Engineer: The target is a gamma carbonic anhydrase family protein from Pseudomonadota, possibly just one domain of it.

Target sequence: SHHSPYNKAGYPTLIGEGVTVGHGCIIHACSIGDYSLIGMGACILDGARVERHGFVSAGAVVGPGKVVGEGELWVGNPARPARTLSDKEIESLHYSADHYVRLKD

Starting nanobody: QVQLQESGGGLVQPGGSLRLSCAASGFTSSITDMRWYRQAPGEEREFVAFIDSDDGGTNYADSVKGRFTISRDNGKNTLYLQMNSLKPEDTAVYFCVAARPGAPASWGQGTQVTVSS

The predicted pose of the binder on its target:
Amino acid sequence: SHHSPYNKAGYPTLIGEGVTVGHGCIIHACSIGDYSLIGMGACILDGARVERHGFVSAGAVVGPGKVVGEGELWVGNPARPARTLSDKEIESLHYSADHYVRLKD
Amino acid sequence: QVQLQESGGGLVQPGGSLRLSCAASGFTSSITDMRWYRQAPGEEREFVAFIDSDDGGTNYADSVKGRFTISRDNGKNTLYLQMNSLKPEDTAVYFCVAARPGAPASWGQGTQVTVSS
Repeated sequence: SHHSPYNKAGYPTLIGEGVTVGHGCIIHACSIGDYSLIGMGACILDGARVERHGFVSAGAVVGPGKVVGEGELWVGNPARPARTLSDKEIESLHYSADHYVRLKD
Repeated sequence: QVQLQESGGGLVQPGGSLRLSCAASGFTSSITDMRWYRQAPGEEREFVAFIDSDDGGTNYADSVKGRFTISRDNGKNTLYLQMNSLKPEDTAVYFCVAARPGAPASWGQGTQVTVSS
């Protein structure tokens, strides 16, 4: 039977608070946790999950069902975890998101 | 729905080796990748090693490259971490982690590795 991509398999697209998304990204049927950064041109595919403070580098392709763990940097195509973000990098994610929110108010 | 149990930790001298094991059970056919993380006292958990269930590709944290090797058995029920040339800074609780589509990752209880003279 035919299903639309949004009704088949049942993965909604959920994007949390303070998420930064670069230009040209493809975000499809995945969840993205608070204060994450999705680099320019990255792809986050069906059933994938980017946890809080996840950092997907520019051009990276996070494959179906993959989980970018909390505070992890993922790189490449296919994307793989490279390292844990530093405390300074985590603070930077919050600072940018907080300033954007205040400017909108 | 996926249960993970680590084993193989212990006390070892600097320069020594250990092999950690992680038995996976439950709904293991949905696992897309498995990983090792570690947490030293007073520190946050950090990524150590990754293996993809589909293509078998691996990646490692810079601090362990060339010393640690992640692998799994033919039946895909057991994940391993071969740790060679161990250093005091490798002292930590090591966690086995499994990812599944659309769900938070599953974590084991951890196994203690202590590298001390």

Where does the nanobody sit?

Analyst: On target strand residues E72, W74 and R80 through T84, and on nearby loops bearing R49, E51, G65, K66 and V67. All structures and binding outcomes here come from computation, not measurement. Numbering runs sequentially along each chain, without an antibody scheme, and mutations are always in the nanobody.

Engineer: Each design builds on the best so far, the incumbent. What is the expected outcome of R35L/D55P/A99F/A103V?

Analyst: Probably much diminished binding, with no reliable pose. In CDR1, R35 normally pairs with target E72 and hydrogen-bonds to the target's V67 backbone; in CDR2, D55 pairs with target R80. Leucine and proline can replace neither charge, though the two CDR3 mutations may also contribute.

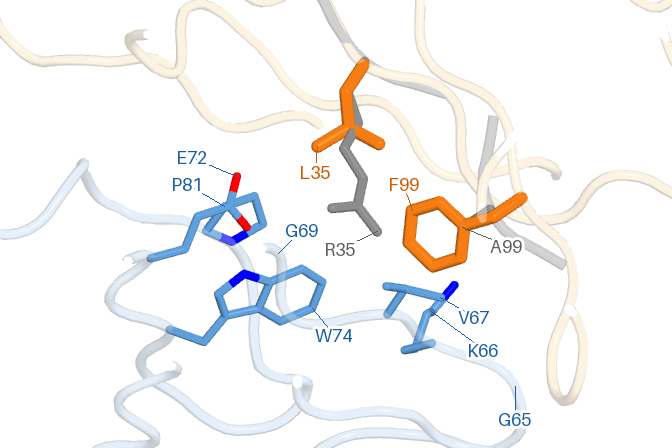
R35L and A99F, overlaid on the earlier pose near target V67, E72 and W74, with old side chains gray, new ones orange and target residues blue. Throughout, dashed lines are the polar contacts of just the one model drawn; the text follows the consensus of the predictions, so the two can differ.

Engineer: Would D52E/G57N help or hurt?

Analyst: Hurt, by prediction. In CDR2, E52 keeps the salt bridges to target K66 and R80, and N57 only grazes R80. But D55 loses its bridge and framework F47 leaves target A82, so the larger side chains may unsettle their neighbours.

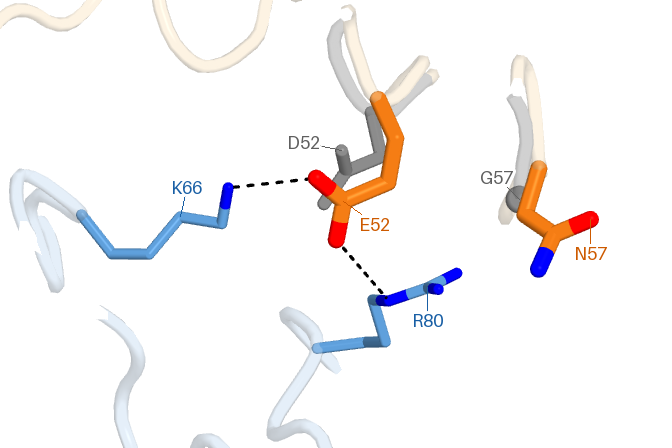
D52E and G57N beside target K66 and R80.

Engineer: Does A103G/P104R bind more tightly than the incumbent?

Analyst: Yes, it is predicted to, and it becomes the incumbent. The contacts don't explain why. In CDR3, position 103 still only brushes target R49 and V67, R104 finds no lasting partner, and R35 stops packing on target W74.

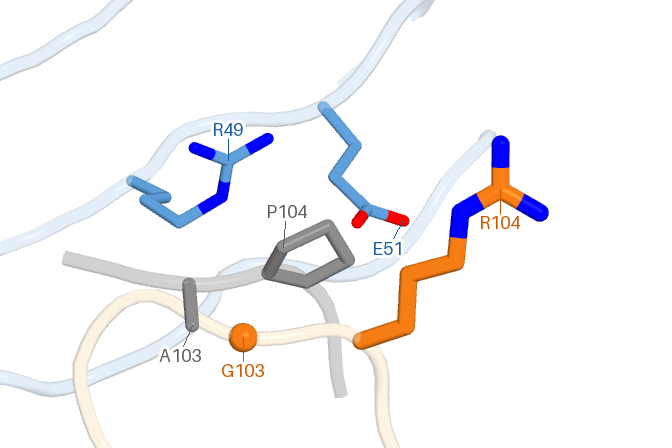
A103G and P104R near target R49 and E51.

Engineer: How does N59G affect the favourability of binding?

Analyst: The computed favourability goes down. N59 in CDR2 lies against target R80 and hydrogen-bonds to the target's P81 backbone. Glycine has no side chain for either job, which likely explains the loss.

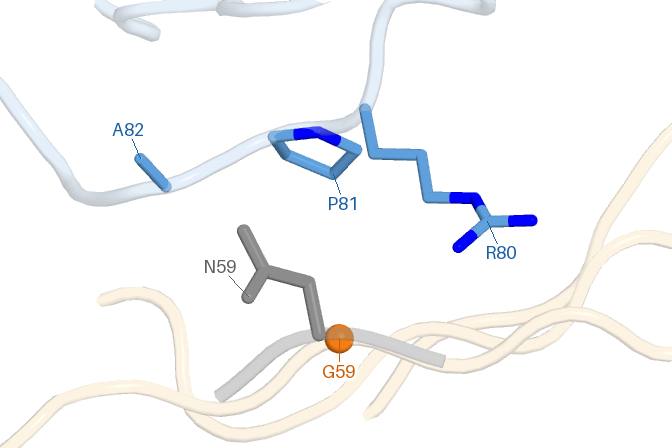
N59G beside target R80, P81 and A82.

Engineer: Does G57I/R100H weaken or strengthen binding?

Analyst: It greatly weakens predicted binding, leaving no dependable pose. G57 only skims target R80, and R100 in CDR3 skims target G65 and V67, so lost contacts hardly account for it.

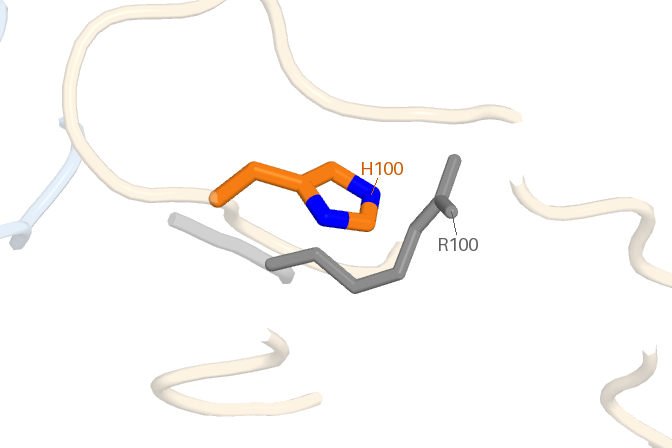
R100H, with no target residue close enough to draw.

Engineer: Is D55H a stronger binder than the incumbent?

Analyst: No, it is predicted to be weaker. Histidine loses the salt bridge to target R80 and makes no stable contact instead. R35 regains target W74 and G102 gains a backbone hydrogen bond to target G65, but apparently these don't make up for the charge pair.

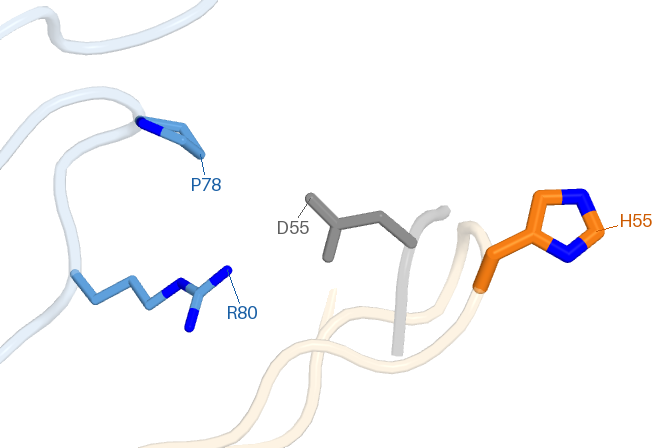
D55H near target P78 and R80.

Engineer: What should we expect from T32S/T58S/N59D/G102Y?

Analyst: Probably far poorer binding; the model finds no convincing placement. The mutations alter T32, whose backbone bonds to target K66, and N59, which holds target R80 and P81. T58 and G102 are only lightly engaged. No single mutation can be blamed.

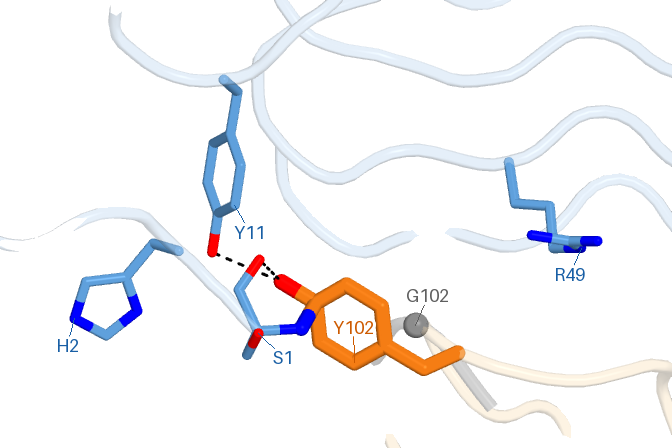
G102Y with target S1, H2, Y11 and R49.

Engineer: Would F50Y help or hurt the interaction?

Analyst: Help, according to the prediction, so it is carried forward. This CDR2 ring keeps its packing on target R80 and P81 and now reaches W74. Elsewhere, D33 pairs with target K66, A99 packs on target V67 and G102 bonds to target G65, while T32 loses its backbone bond. The added hydroxyl may subtly reseat the interface.

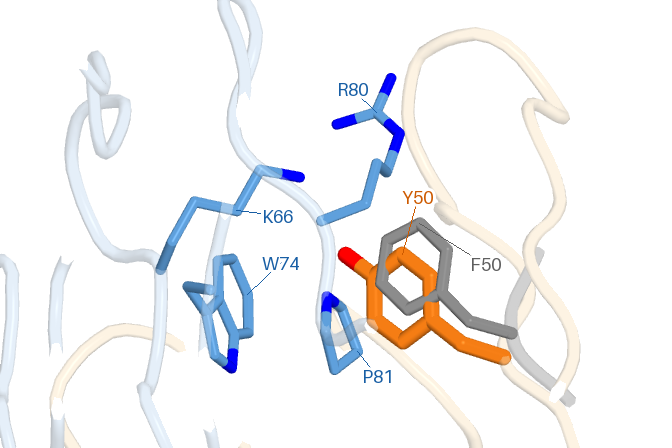
F50Y among target K66, W74, R80 and P81.

Engineer: Does R35P/Y50F/G57Y/N59E bind more tightly?

Analyst: No; modelled binding is much weaker, with no trustworthy pose. Proline removes the bridge to target E72 and may distort the nanobody's strand. The design also drops the hydroxyl at 50 and replaces N59, the partner of target P81, so several causes are plausible.

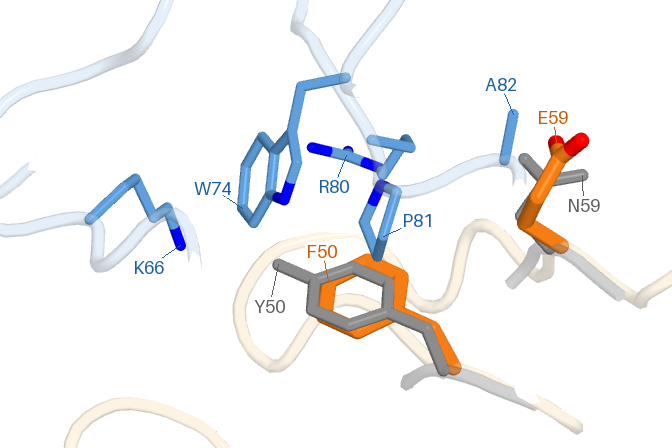
Y50F and N59E, overlaid on the earlier pose near target W74, R80 and P81.

Engineer: What does D33K/Y50M/S53T/G103S do to favourability?

Analyst: It falls sharply in the prediction, and the pose is unresolved. D33K puts a positive charge where an acid pairs with target K66, and Y50M removes the ring lying on target W74, R80 and P81. Both seem likelier causes than the two peripheral mutations.

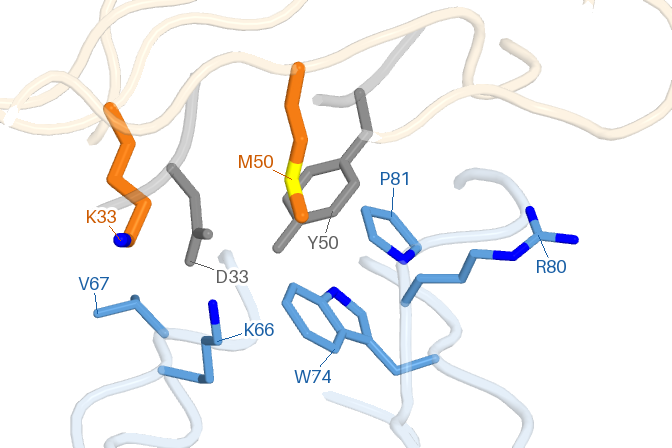
Y50M and D33K near target K66, W74, R80 and P81.

Engineer: Does D52N/D55Y/R100V/P101R weaken or strengthen binding?

Analyst: It is expected to weaken it severely, and no credible pose emerges. The acids pairing with target K66 and R80 both go, as does the proline resting on target G65. Trading acids for neutral residues plausibly suits this basic surface poorly.

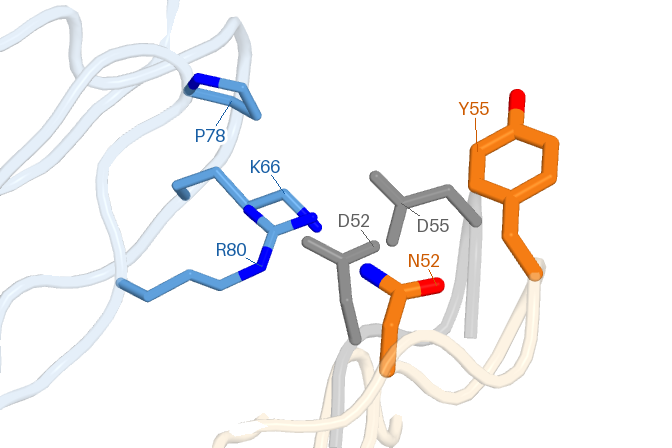
D52N and D55Y near target K66, P78 and R80.

Engineer: Is D33L/Y50E/P101R/G103S a stronger binder?

Analyst: No, weaker in the model, and the pose shifts. L33 trades the bridge to target K66 for packing on V67, E50 barely reaches target P81, and R101 sits near the like-charged target R49. New framework contacts with target R83, T84 and S86 apparently don't compensate, and F47 loses its hold on R83 and T84.

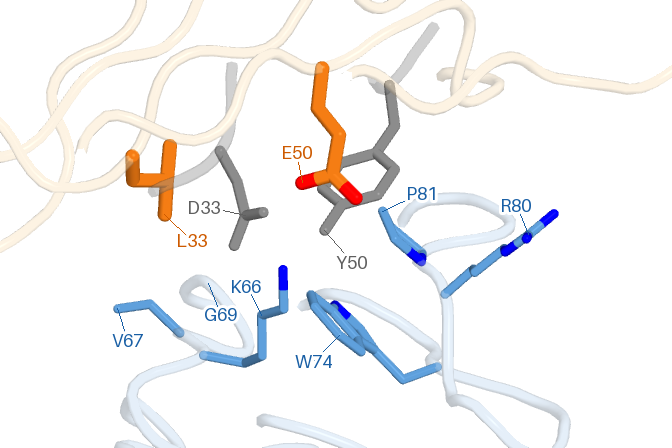
Y50E and D33L near target K66, V67, W74 and P81.

Engineer: What is the likely outcome of D55E/G57F/G102P/G103A?

Analyst: Probably greatly diminished binding. F57 packs on target R80, but E55 fails to keep the salt bridge there, so charge alone seems insufficient. P102 bonds to target R49 but, lacking a backbone NH, cannot donate to target G65, and that bond disappears. D54 also loses its bridge to target K66.

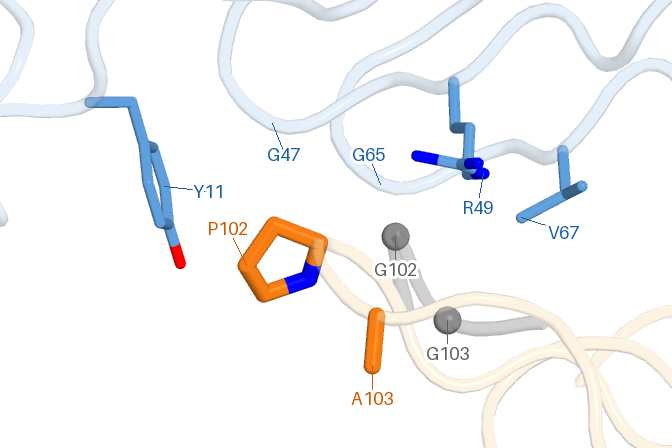
G102P and G103A near target G47, R49, G65 and V67.

Engineer: Would R35H help or hurt?

Analyst: Hurt, as modelled. Histidine hydrogen-bonds to target E72 but gives up arginine's salt bridge, its packing there and its bond to the target's V67 backbone. A99 also leaves V67. A lone hydrogen bond seems too little in exchange.

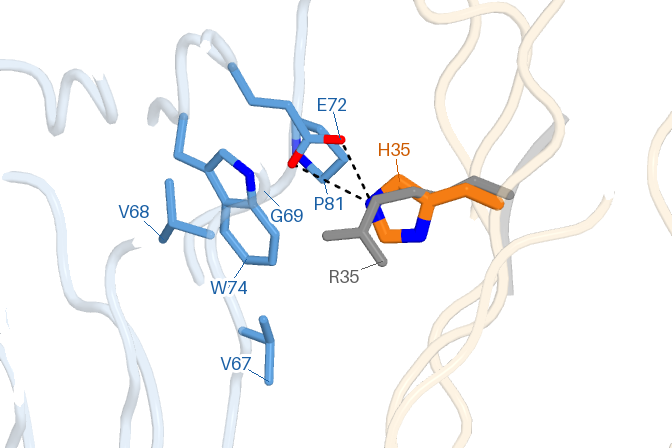
R35H near target V67, E72 and W74.

Engineer: Does S53I/G103V bind more tightly than the incumbent?

Analyst: No; predicted binding is weaker. Neither branched side chain finds real packing. Y50 gains a hydrogen bond to target K66 and R35 meets target W74, but their neighbours suffer: D54 loses K66 and G102 loses target G65. Those indirect losses may be the cost.

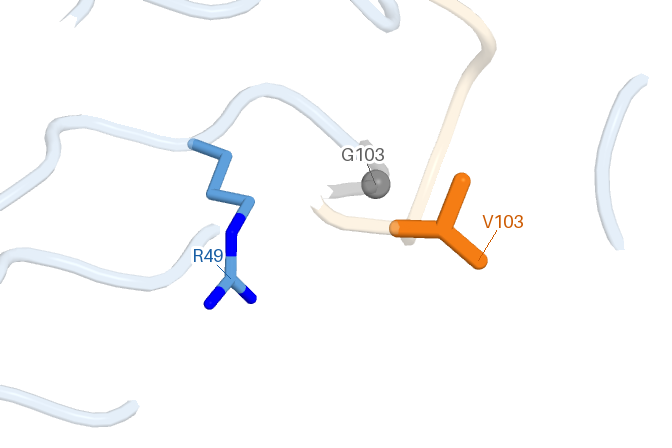
G103V near target R49.

Engineer: How is favourability affected by T32Q/Y50I/N59Y/G103R?

Analyst: It drops steeply in the computation. Q32 packs on target G65, but I50 retains only target P81, and Y59 lies on target R80 without asparagine's bond to the P81 backbone. D33 loses target K66, and F47 loses target R83 and T84. Added packing from R35 and Y37 seems unable to cover this.

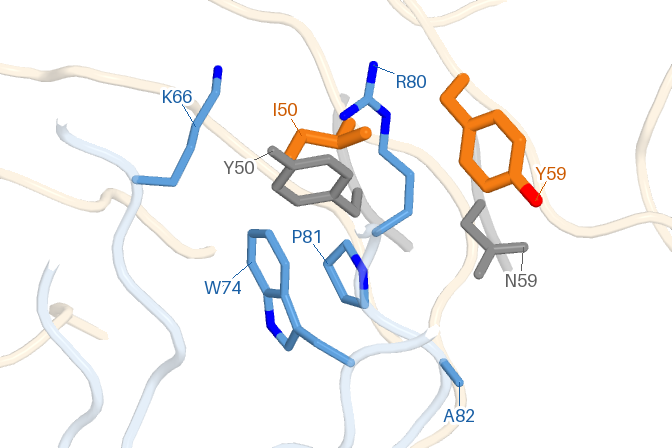
Y50I and N59Y near target W74, R80 and P81.

Engineer: Does R35Y/A99V/G103R/A105K weaken or strengthen binding?

Analyst: It strengthens predicted binding and becomes the incumbent. Y35 hydrogen-bonds to target E72 and packs on E72 and P81, while K105 in CDR3 supplies the salt bridge that R35 gives up. V99 keeps the packing on target V67, R103 only grazes it, and Y37 stops packing on E72. Arginine's work appears to be shared between two residues, though no mutation is isolated.

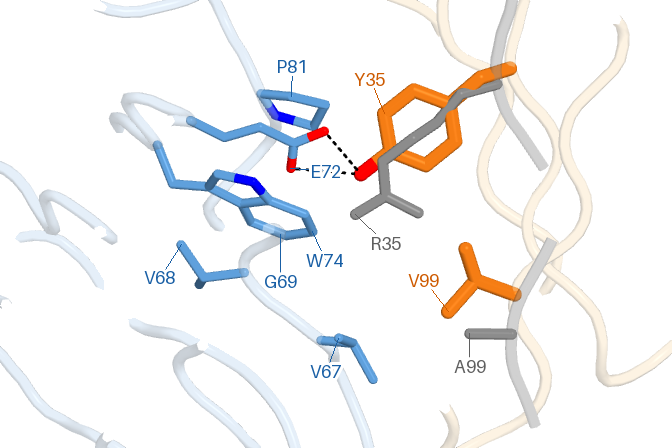
R35Y and A99V near target V67, E72, W74 and P81.

Engineer: Is Y50F/P101A a stronger binder than that?

Analyst: No, it is computed to be weaker. F50 still covers target W74, R80 and P81, and A101 still meets target G65; only D54's bridge to target K66 goes. The hydroxyl or proline's rigidity may matter, but reaching W74 cannot by itself explain tyrosine's advantage.

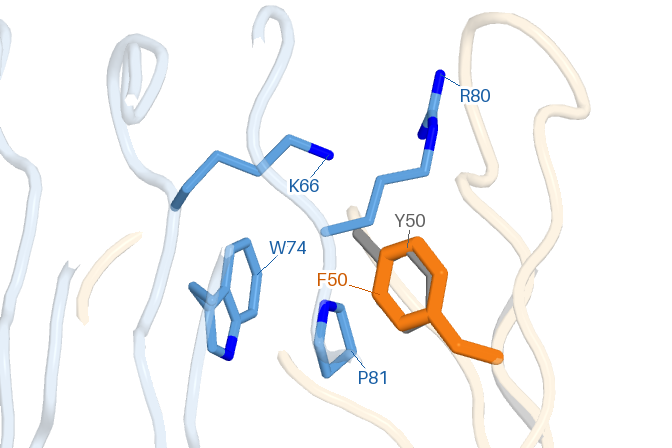
Y50F among target K66, W74, R80 and P81.

Engineer: What is the expected outcome of Y50D/R104K?

Analyst: Probably much weaker binding, in a shifted pose. D50 gains a salt bridge to target R80, and K104 packs on target E51 where R104 sat near the like-charged R49. Yet the ring's packing is gone, Y35 stops packing on target E72, and F47 loses target R83 and T84. An extra charge pair seems a poor substitute for the ring.

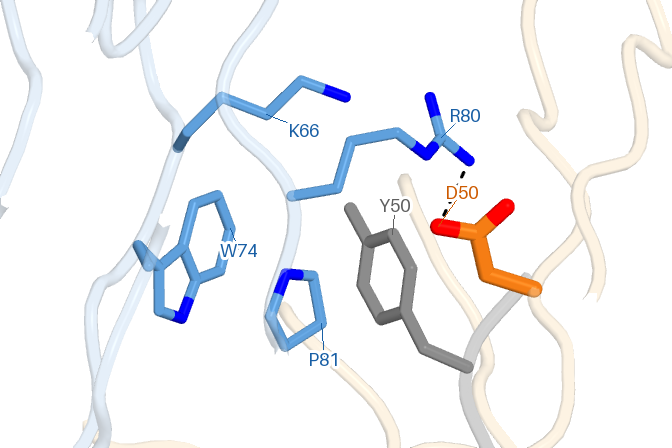
Y50D among target K66, W74, R80 and P81.

Engineer: Which design is best overall?

Analyst: The one carrying R35Y/F50Y/A99V/A103R/P104R/A105K. It is predicted to bind far better than the start, with a confidently modelled interface.

Final nanobody: QVQLQESGGGLVQPGGSLRLSCAASGFTSSITDMYWYRQAPGEEREFVAYIDSDDGGTNYADSVKGRFTISRDNGKNTLYLQMNSLKPEDTAVYFCVAVRPGRRKSWGQGTQVTVSS

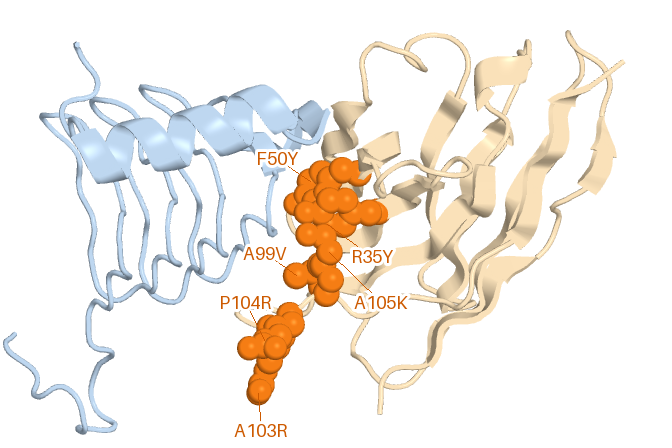
The final complex, with the target pale blue, the nanobody pale orange and side chains that differ from the start as orange spheres.

Engineer: So what does this target want from a binder?

Analyst: The predictions favor an aromatic ring at nanobody position 50, preferably tyrosine, across target W74, R80 and P81, with F47 along target P81 to T84. They favor aspartates at 33, 52 and 54 around target K66, D55 opposite target R80, and N59 bonding to the target's P81 backbone.

Target E72 is best served by hydrogen bonds plus a positive partner: R35 with Y37, or Y35 and Y37 with K105. In CDR3, the favored arrangement has a small hydrophobic residue at 99 on target V67, with P101 and G102 against target G65.

The predictions argue against losing the ring at 50, removing N59's side chain, leaving target E72 without a countercharge, and neutralizing, reversing or even lengthening the acids. Many of these mutations appear only in combination, so the clearest evidence concerns positions 35, 50, 55 and 59.